# Reading a Nanobody Interface on a Crp/Fnr Family Regulator

The target is a bacterial Crp/Fnr family transcriptional regulator, possibly a single domain of it.

Target sequence: MTFSHTAPESETDETTRKLLFKLPLFNSFDVEELNTLARHMSYIQIDSGECIFKEGDRGNFMGFVVNGVLEVMKKSENGQNITIARITKGFSIGEMSLLDKSPRSATVVAIRPSLMVTLTNKGLDLLTQKHPALGVKLLHKIIRLMGFNMRRTSSRLADLTRDCNQ

Starting nanobody, the first baseline, numbered sequentially along the chain: QVKLEESGGGLVQAGGSLRLSCAASGRTSSINEVGWFRQTPGKERELVAAIRTVFGATHYADSVKGRFTISRDNAKSTVYLQMNSLKPEDTAVYYCAALSVIRDETYWGPGTQVTVSS

Backbone model:
Amino acid sequence: MTFSHTAPESETDETTRKLLFKLPLFNSFDVEELNTLARHMSYIQIDSGECIFKEGDRGNFMGFVVNGVLEVMKKSENGQNITIARITKGFSIGEMSLLDKSPRSATVVAIRPSLMVTLTNKGLDLLTQKHPALGVKLLHKIIRLMGFNMRRTSSRLADLTRDCNQ
Amino acid sequence: QVKLEESGGGLVQAGGSLRLSCAASGRTSSINEVGWFRQTPGKERELVAAIRTVFGATHYADSVKGRFTISRDNAKSTVYLQMNSLKPEDTAVYYCAALSVIRDETYWGPGTQVTVSS
């Protein structure tokens, strides 16, 4: 989301379009679709060490990582922070809170200077209202990312369970 | 927290120029956009100009295009609004605002008065 709420056809988003073009997730979108998507998104640079959000926070955005490294941590049963993933270029954070407004499921910190394209729930709502076919196409891509992350988490859980049985 | 403080307002004759400054302090690294808004009594604040912090993309309200220019300094801690060819209609309190999507926050300065006399 940007201050320019007045028009999705604003000319200010060529930079965002170029950032989206660098991401494999958006390979199946043509130039006109990318231009439209970019008008509903923003971008942010995040310094190393900066906490992006904490487990339990109410969230209103997701991010697509263009550059950098993010670390995902979750508090274990005994209160220790456990790193469960590192997120790099081409992947995303915060999808669940965007779609269902659920609390953040983990804490995310930038461990290197990082650049993200951001999509807020307000931006997604406006996109789907003004461009429903494109909105559905984007949502399918987000769902595929969620599925990929689910399979990675299940595989890691299986590995950790086997190690404990040894 | 982010703190914003405007300066550079004042009284100027129509056709004249002013430059507003917005100094930002605190945790500014999460700010993705800085803008100038203006408000006249009895009306809502309206966006005048905005600049994105990473690559400097700008946006202007139609009423100020070609007359106003938003910019950032090299240290990226100060945002300027250069206002040229001022009109009495530009008379307002001007507010600096900074947007953080990550913090779900908009930070506002206290405002600075600009008065354009005919």

Structures and outcomes alike are computed, not measured: the effect of each change is judged by comparing how a structure prediction model scores the interfaces.

## 1. Asn32→Phe and Arg103→Val

Incorporating Asn32→Phe in CDR1 and Arg103→Val in CDR3 is predicted to reduce affinity. In the baseline, Asn32 lies against the target's Ile44, while Arg103 only grazes Glu50 and Cys51. The model cannot place the changed binder reliably, so there are no new contacts to read. One plausible cost is the loss of a positive charge near Glu50. The baseline stays as it was.

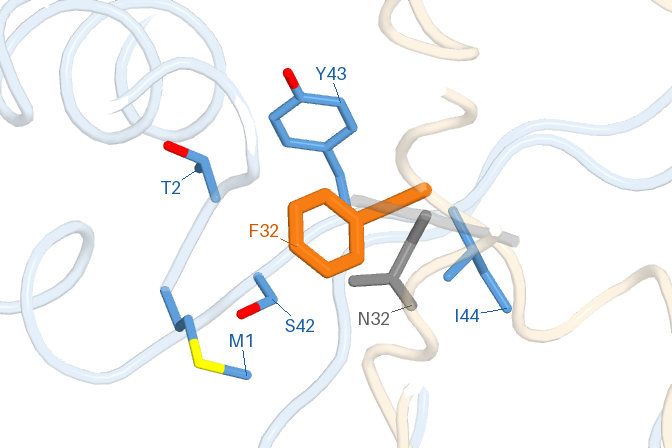
Asn32→Phe near target residues Thr2, Ser42, Tyr43 and Ile44, with the old side chain in gray, the new one in orange and the target in blue. Throughout, dashed lines are the polar contacts of just the one model drawn; the description keeps to bonds found in a majority of the models.

## 2. Val34→Ile and Phe55→Leu

After Val34→Ile in CDR1 and Phe55→Leu in CDR2, the binder is predicted to hold on to the target far more tightly than the baseline does. Residue 34 makes only slight contact with Phe3 before and after. Phe55 sits against Thr15, Leu19 and Leu115; Leu55 turns to Asp13, Thr15, Thr16 and Tyr43. Elsewhere, Ser30 gains a hydrogen bond to Glu50, Asn32 gains one to Thr118, and Ala50 meets Phe3, while Arg52 leaves Tyr43. The new hydrogen bonds may help, but the contacts do not fully explain so large a gain. Both changes enter the baseline.

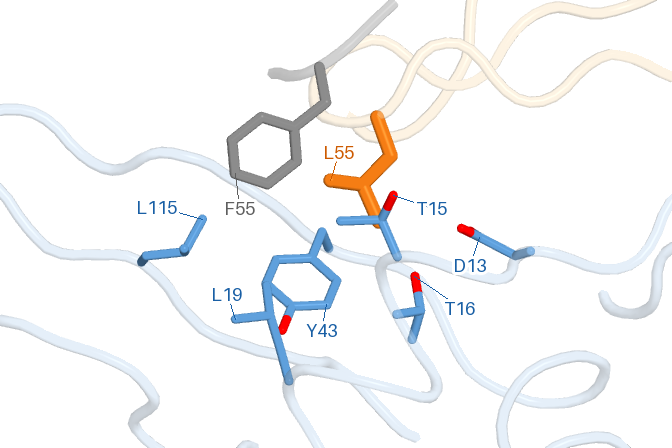
Phe55→Leu near target residues Asp13, Thr15, Thr16, Leu19, Tyr43 and Leu115.

## 3. Leu55→Phe and Leu99→Gly

Leu55→Phe in CDR2 with Leu99→Gly in CDR3, against the target: predicted unfavorable. Phe55 recovers Leu19 and Leu115 and keeps Thr15 and Tyr43, but gives up Asp13 and Thr16. Leu99 rests on Phe3, which Gly99 merely brushes. Arg52 regains Tyr43 and Asp104 gains Asn60, yet Ser29 loses Asp47, and the hydrogen bonds from Ser30 to Glu50 and from Asn32 to Thr118 disappear. Those lost polar contacts are a likely part of the cost, though the two changes cannot be separated. Neither is kept.

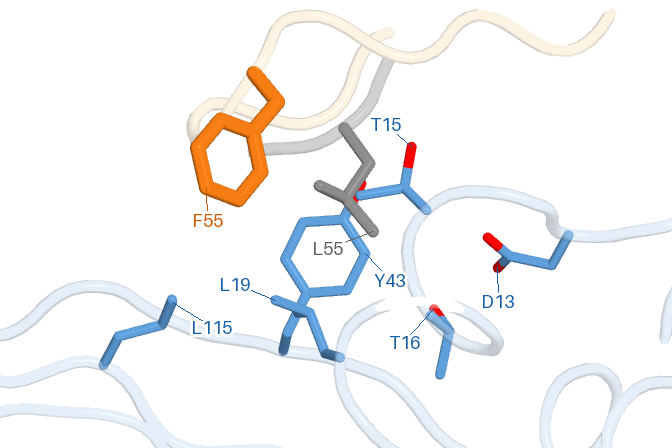
Leu55→Phe near target residues Asp13, Thr15, Thr16, Leu19, Tyr43 and Leu115.

## 4. Ser29→Tyr, Arg103→Gln and Thr106→Arg

Incorporating Ser29→Tyr in CDR1 with Arg103→Gln and Thr106→Arg in CDR3 is predicted to reduce affinity greatly. In the baseline, Ser29 touches Asp47 and hydrogen-bonds to Glu50, Arg103 forms a salt bridge with Glu50, and Thr106 lies on Phe3. The changed binder has no dependable modelled position. Gln is uncharged and cannot replace the salt bridge, which may contribute. The baseline is unchanged.

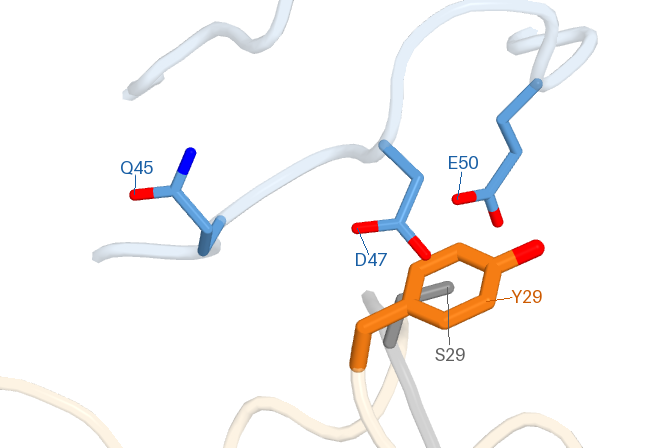
Ser29→Tyr, laid onto the earlier design's pose, near target residues Gln45, Asp47 and Glu50.

## 5. Ser30→Lys and Glu33→Leu

After Ser30→Lys and Glu33→Leu, both in CDR1, the binder is predicted to hold on to the target far more loosely than the baseline does. Ser30 pairs backbone to backbone with Gln45 and also hydrogen-bonds to Glu50; Glu33 lies against Phe3. The model finds no trustworthy placement for the new pair. A positive Lys might be expected to suit Glu50, so the old contacts do not explain the result. The baseline keeps Ser30 and Glu33.

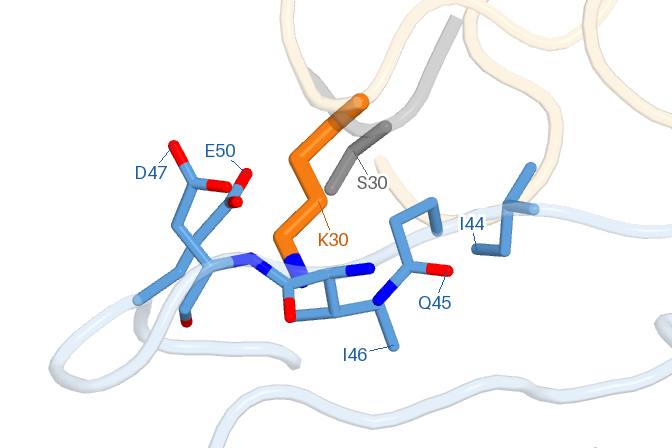
Ser30→Lys, laid onto the earlier design's pose, near target residues Ile44, Gln45, Asp47 and Glu50.

## 6. Arg52→Phe, Val54→Ile and Ala57→Pro

Arg52→Phe, Val54→Ile and Ala57→Pro, all in CDR2, against the target: predicted strongly unfavorable. In the baseline, the Arg52 side chain hydrogen-bonds to the backbone of Met41 and rests on Ser42. Val54 nestles against Tyr43, Ile44 and Leu115, and Ala57 sits at the edge of Asp13. None of this can be traced in the changed binder, whose placement is uncertain. Proline's rigid ring may disturb the loop, but three changes arrive together and none can be blamed alone. All three are dropped.

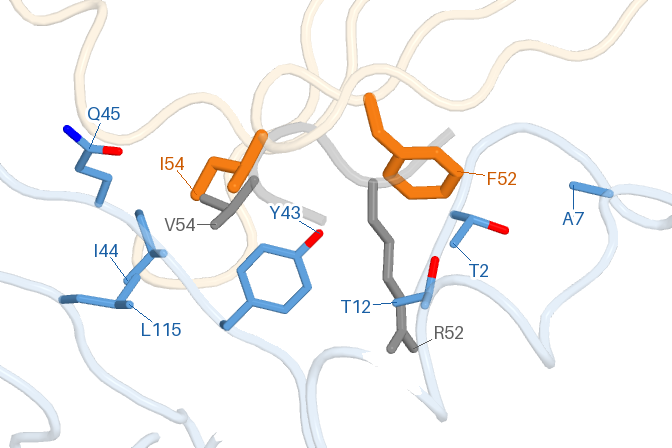
Arg52→Phe and Val54→Ile near target residues Thr12, Tyr43, Ile44, Gln45 and Leu115.

## 7. Ile34→Val, Arg52→Met and Leu99→Gly

Incorporating Ile34→Val in CDR1, Arg52→Met in CDR2 and Leu99→Gly in CDR3 is predicted to boost affinity. The binder shifts on the target. Met52 exchanges Arg52's contacts with Met41 and Ser42 for Thr12 and Tyr43. Residue 34 still just reaches Phe3, and Gly99 lightly meets Met1 and Phe3. Asn32 gains a side-chain hydrogen bond to the backbone of Tyr43, and Ala57 settles against Glu11 and Thr12. In exchange, Glu50 loses a salt bridge with Arg27 and a hydrogen bond with Ser30, and Ser29 leaves Asp47. Met's flexible, nonpolar side chain plausibly suits the ring of Tyr43, but the gain belongs to the set. All three changes join the baseline.

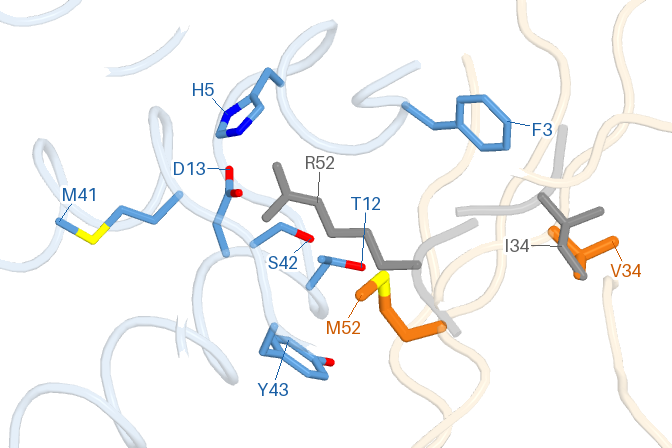
Arg52→Met and Ile34→Val near target residues Phe3, Thr12, Met41, Ser42 and Tyr43.

## 8. Ser100→Arg and Val101→Ile

After Ser100→Arg and Val101→Ile, neighbors in CDR3, the binder is predicted to hold on to the target far more loosely than the baseline does. Ser100 comes just within reach of Met1, and Val101 fills in against Ile44 and Thr118. With both changed, the model is unsure where the binder sits. A large, charged Arg may fit poorly where a small Ser stood. The baseline remains in place.

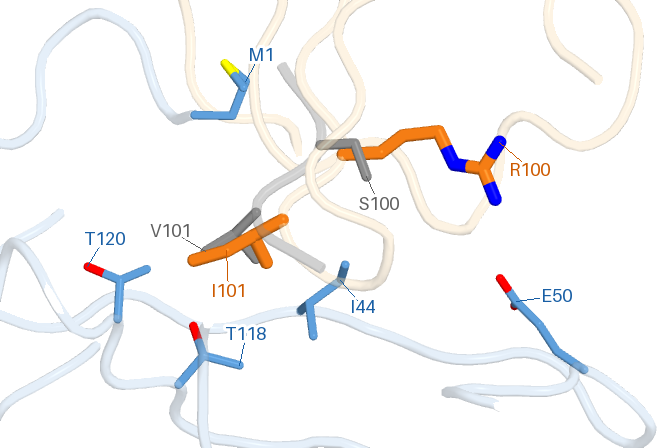
Ser100→Arg and Val101→Ile near target residues Met1, Ile44, Glu50 and Thr118.

## 9. Met52→Pro, Ser100→Arg and Val101→Ile

Met52→Pro in CDR2 with Ser100→Arg and Val101→Ile in CDR3, against the target: predicted strongly unfavorable. Here the binder adopts a different pose. Arg100 forms a salt bridge with Glu50, and Ile101 touches Phe61 and Thr118 but no longer Ile44. Pro52 has no lasting contact, whereas Met52 reaches Thr12 and Tyr43. Proline is shorter and more rigid than Met, which may explain that local loss; the new salt bridge evidently does not compensate in the prediction. None of the changes is carried forward.

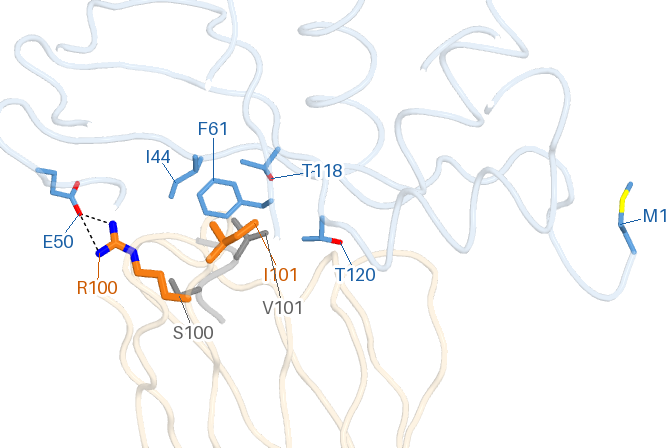
Ser100→Arg and Val101→Ile near target residues Met1, Ile44, Glu50, Phe61 and Thr118.

## 10. Val101→Ile and Thr106→Tyr

Incorporating Val101→Ile and Thr106→Tyr, both in CDR3, is predicted to reduce affinity greatly. Val101 contacts Ile44 and Thr118 in the baseline, and Thr106 lightly touches Met1 and Phe3. The candidate yields no reliable arrangement to compare. Tyr is much bulkier than Thr, so crowding near Phe3 is a reasonable suspicion. The baseline holds.

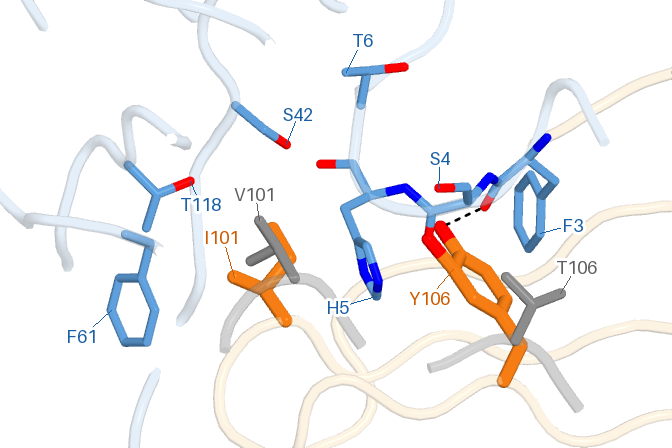
Val101→Ile and Thr106→Tyr near target residues Phe3, Ser42, Phe61 and Thr118.

## 11. Thr58→Val and Ala97→Gln

After Thr58→Val in CDR2 and Ala97→Gln in CDR3, the binder is predicted to hold on to the target far more loosely than the baseline does. Thr58 hydrogen-bonds to Glu11 through both its backbone and its side chain; Ala97 sits at the margin of Phe3. The changed binder cannot be positioned with confidence. Val resembles Thr in size but lacks the hydroxyl, so it cannot keep the side-chain hydrogen bond. Both changes are set aside.

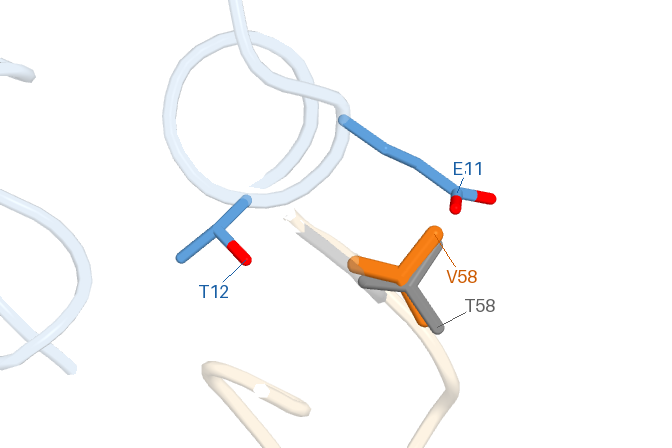
Thr58→Val, laid onto the earlier design's pose, near target residues Glu11 and Thr12.

## 12. Asn32→Val and Ala57→Asp

Asn32→Val in CDR1 with Ala57→Asp in CDR2, against the target: predicted strongly unfavorable. The Asn32 side chain hydrogen-bonds to Ser42 and to the backbone of Tyr43, and also rests on Ile44. Ala57 lies against Glu11 and Thr12. No firm placement emerges after the changes. Asp57 would bring a negative charge close to Glu11, and repulsion is a likely contributor. The baseline retains Asn32 and Ala57.

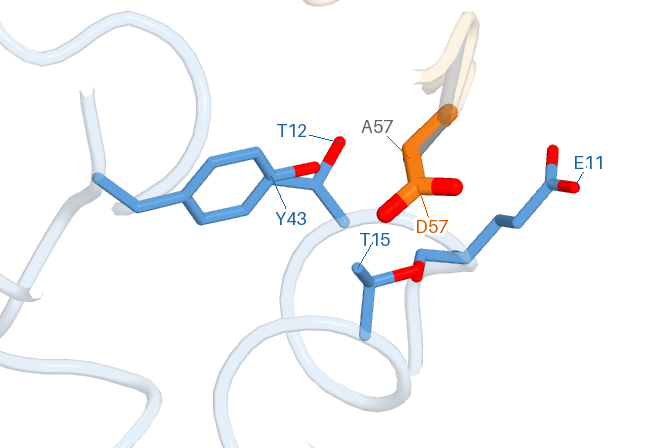
Ala57→Asp, laid onto the earlier design's pose, near target residues Glu11, Thr12, Thr15 and Tyr43.

## 13. Val34→Ala, Gly56→Val and Val101→Thr

Incorporating Val34→Ala in CDR1, Gly56→Val in CDR2 and Val101→Thr in CDR3 is predicted to reduce affinity greatly. Val34 and Gly56 have only marginal contact, with Phe3 and Glu11 respectively, while Val101 is well seated on Ile44 and Thr118. The model gives no settled position for the changed binder. Val56 adds bulk where Gly had none, which may strain the loop, but the three effects remain entangled. The baseline is retained.

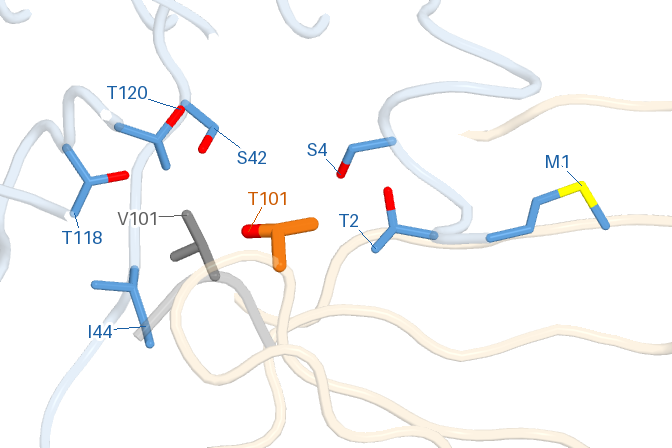
Val101→Thr near target residues Met1, Ser42, Ile44, Thr118 and Thr120.

## 14. Thr58→Asn and Ala97→Val

After Thr58→Asn in CDR2 and Ala97→Val in CDR3, the binder is predicted to hold on to the target far more loosely than the baseline does. The contacts at stake are Thr58's hydrogen bonds to Glu11 and Ala97's light touch on Phe3. Once more the modelled placement is too uncertain to read. Asn can also form hydrogen bonds, so polarity alone seems insufficient at position 58; its different shape may matter. Neither change is adopted.

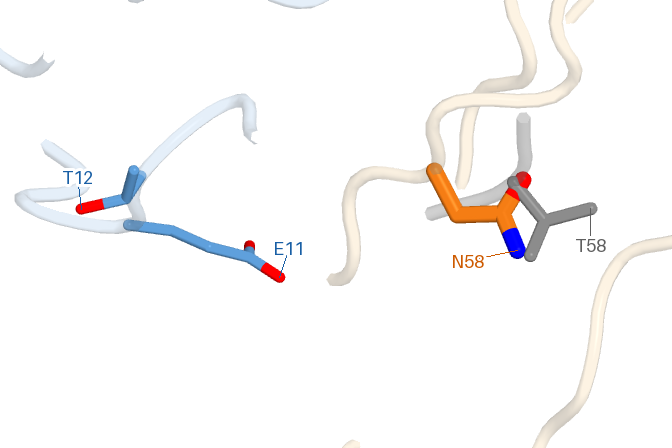
Thr58→Asn near target residues Glu11 and Thr12.

## 15. Ala97→Asp and Arg103→His

Ala97→Asp with Arg103→His, both in CDR3, against the target: predicted strongly unfavorable. Ala97 skirts Phe3, and the Arg103 side chain now hydrogen-bonds to the backbone of Cys51 and Ile52. The changed binder's position is unresolved. His is shorter than Arg and may not reach as far. The baseline goes on unaltered.

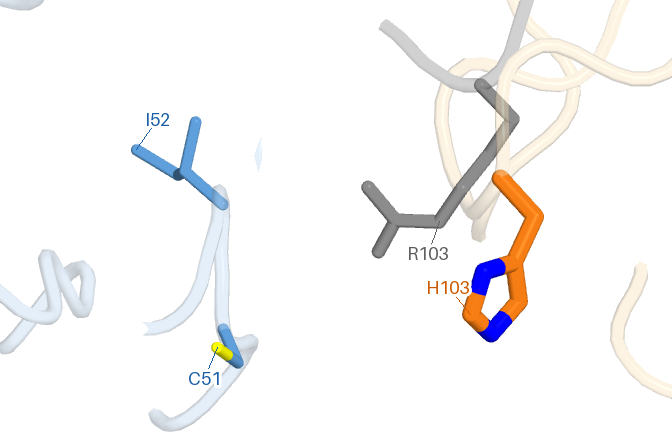
Arg103→His, laid onto the earlier design's pose, near target residues Cys51 and Ile52.

## 16. Leu55→Phe and His59→Asn

Incorporating Leu55→Phe and His59→Asn, both in CDR2, is predicted to boost affinity. Leu55 touches Thr15 and Leu19; Phe55 keeps both and adds Leu115. Residue 59 rests on Ser10 before and after. The larger aromatic ring plausibly covers more nonpolar surface in this pose, although the share due to Asn59 is unknown. Both changes are carried forward.

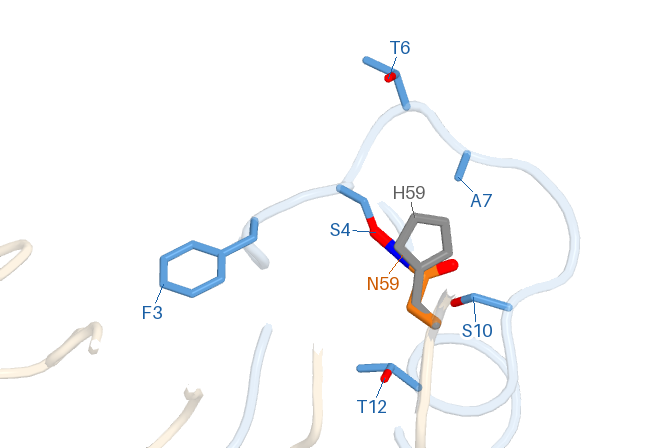
His59→Asn near target residues Phe3, Ser4, Ala7, Ser10 and Thr12.

## The final design

The last baseline is the best design overall, predicted to bind far more tightly than the start. It differs from the start by Arg52→Met, His59→Asn and Leu99→Gly; positions 34 and 55 have returned to their original Val and Phe.

Final nanobody: QVKLEESGGGLVQAGGSLRLSCAASGRTSSINEVGWFRQTPGKERELVAAIMTVFGATNYADSVKGRFTISRDNAKSTVYLQMNSLKPEDTAVYYCAAGSVIRDETYWGPGTQVTVSS

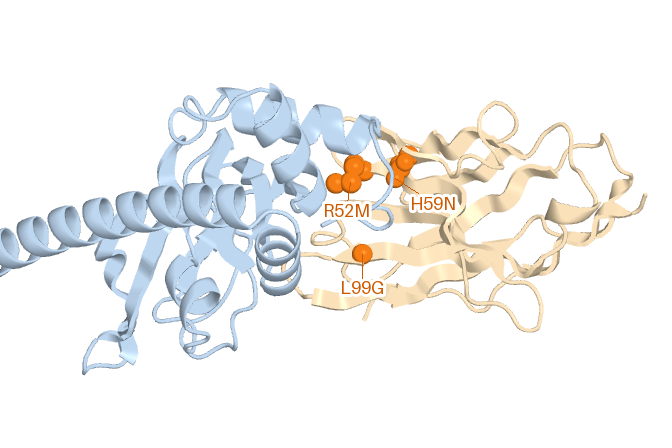
The whole final complex, with the target in pale blue, the binder in pale orange and the side chains that differ from the start as orange spheres.

## What this target wants from a binder

The predictions favor a nonpolar CDR2 surface with a few exact polar contacts around it. Position 55 needs a sizeable nonpolar side chain facing Thr15 and Leu19. Phe and Leu each win in one setting, so the choice depends on the rest of the design. Met52 suits Thr12 and Tyr43, while Phe and Pro there appear only in losing combinations.

Beside Glu11, the predictions favor keeping Thr58, with its hydrogen bonds, and a small, uncharged Ala57. In CDR1, Asn32 supplies hydrogen bonds to Ser42 and Tyr43 and contact with Ile44; neither Phe nor Val is favored in its place. In CDR3, Val101 fits Ile44 and Thr118, and a long, positive Arg103 serves the Glu50 to Ile52 stretch. Around Phe3, Ala97 and Thr106 are best left modest in size.

The main things to avoid are added negative charge near Glu11, proline in CDR2, and bulk at positions 97 and 106. These cautions stay provisional, because every change was tried in company and many losing candidates had no reliable pose. Gly99 shows why: it appears in one losing set and one winning set, so its own effect remains open.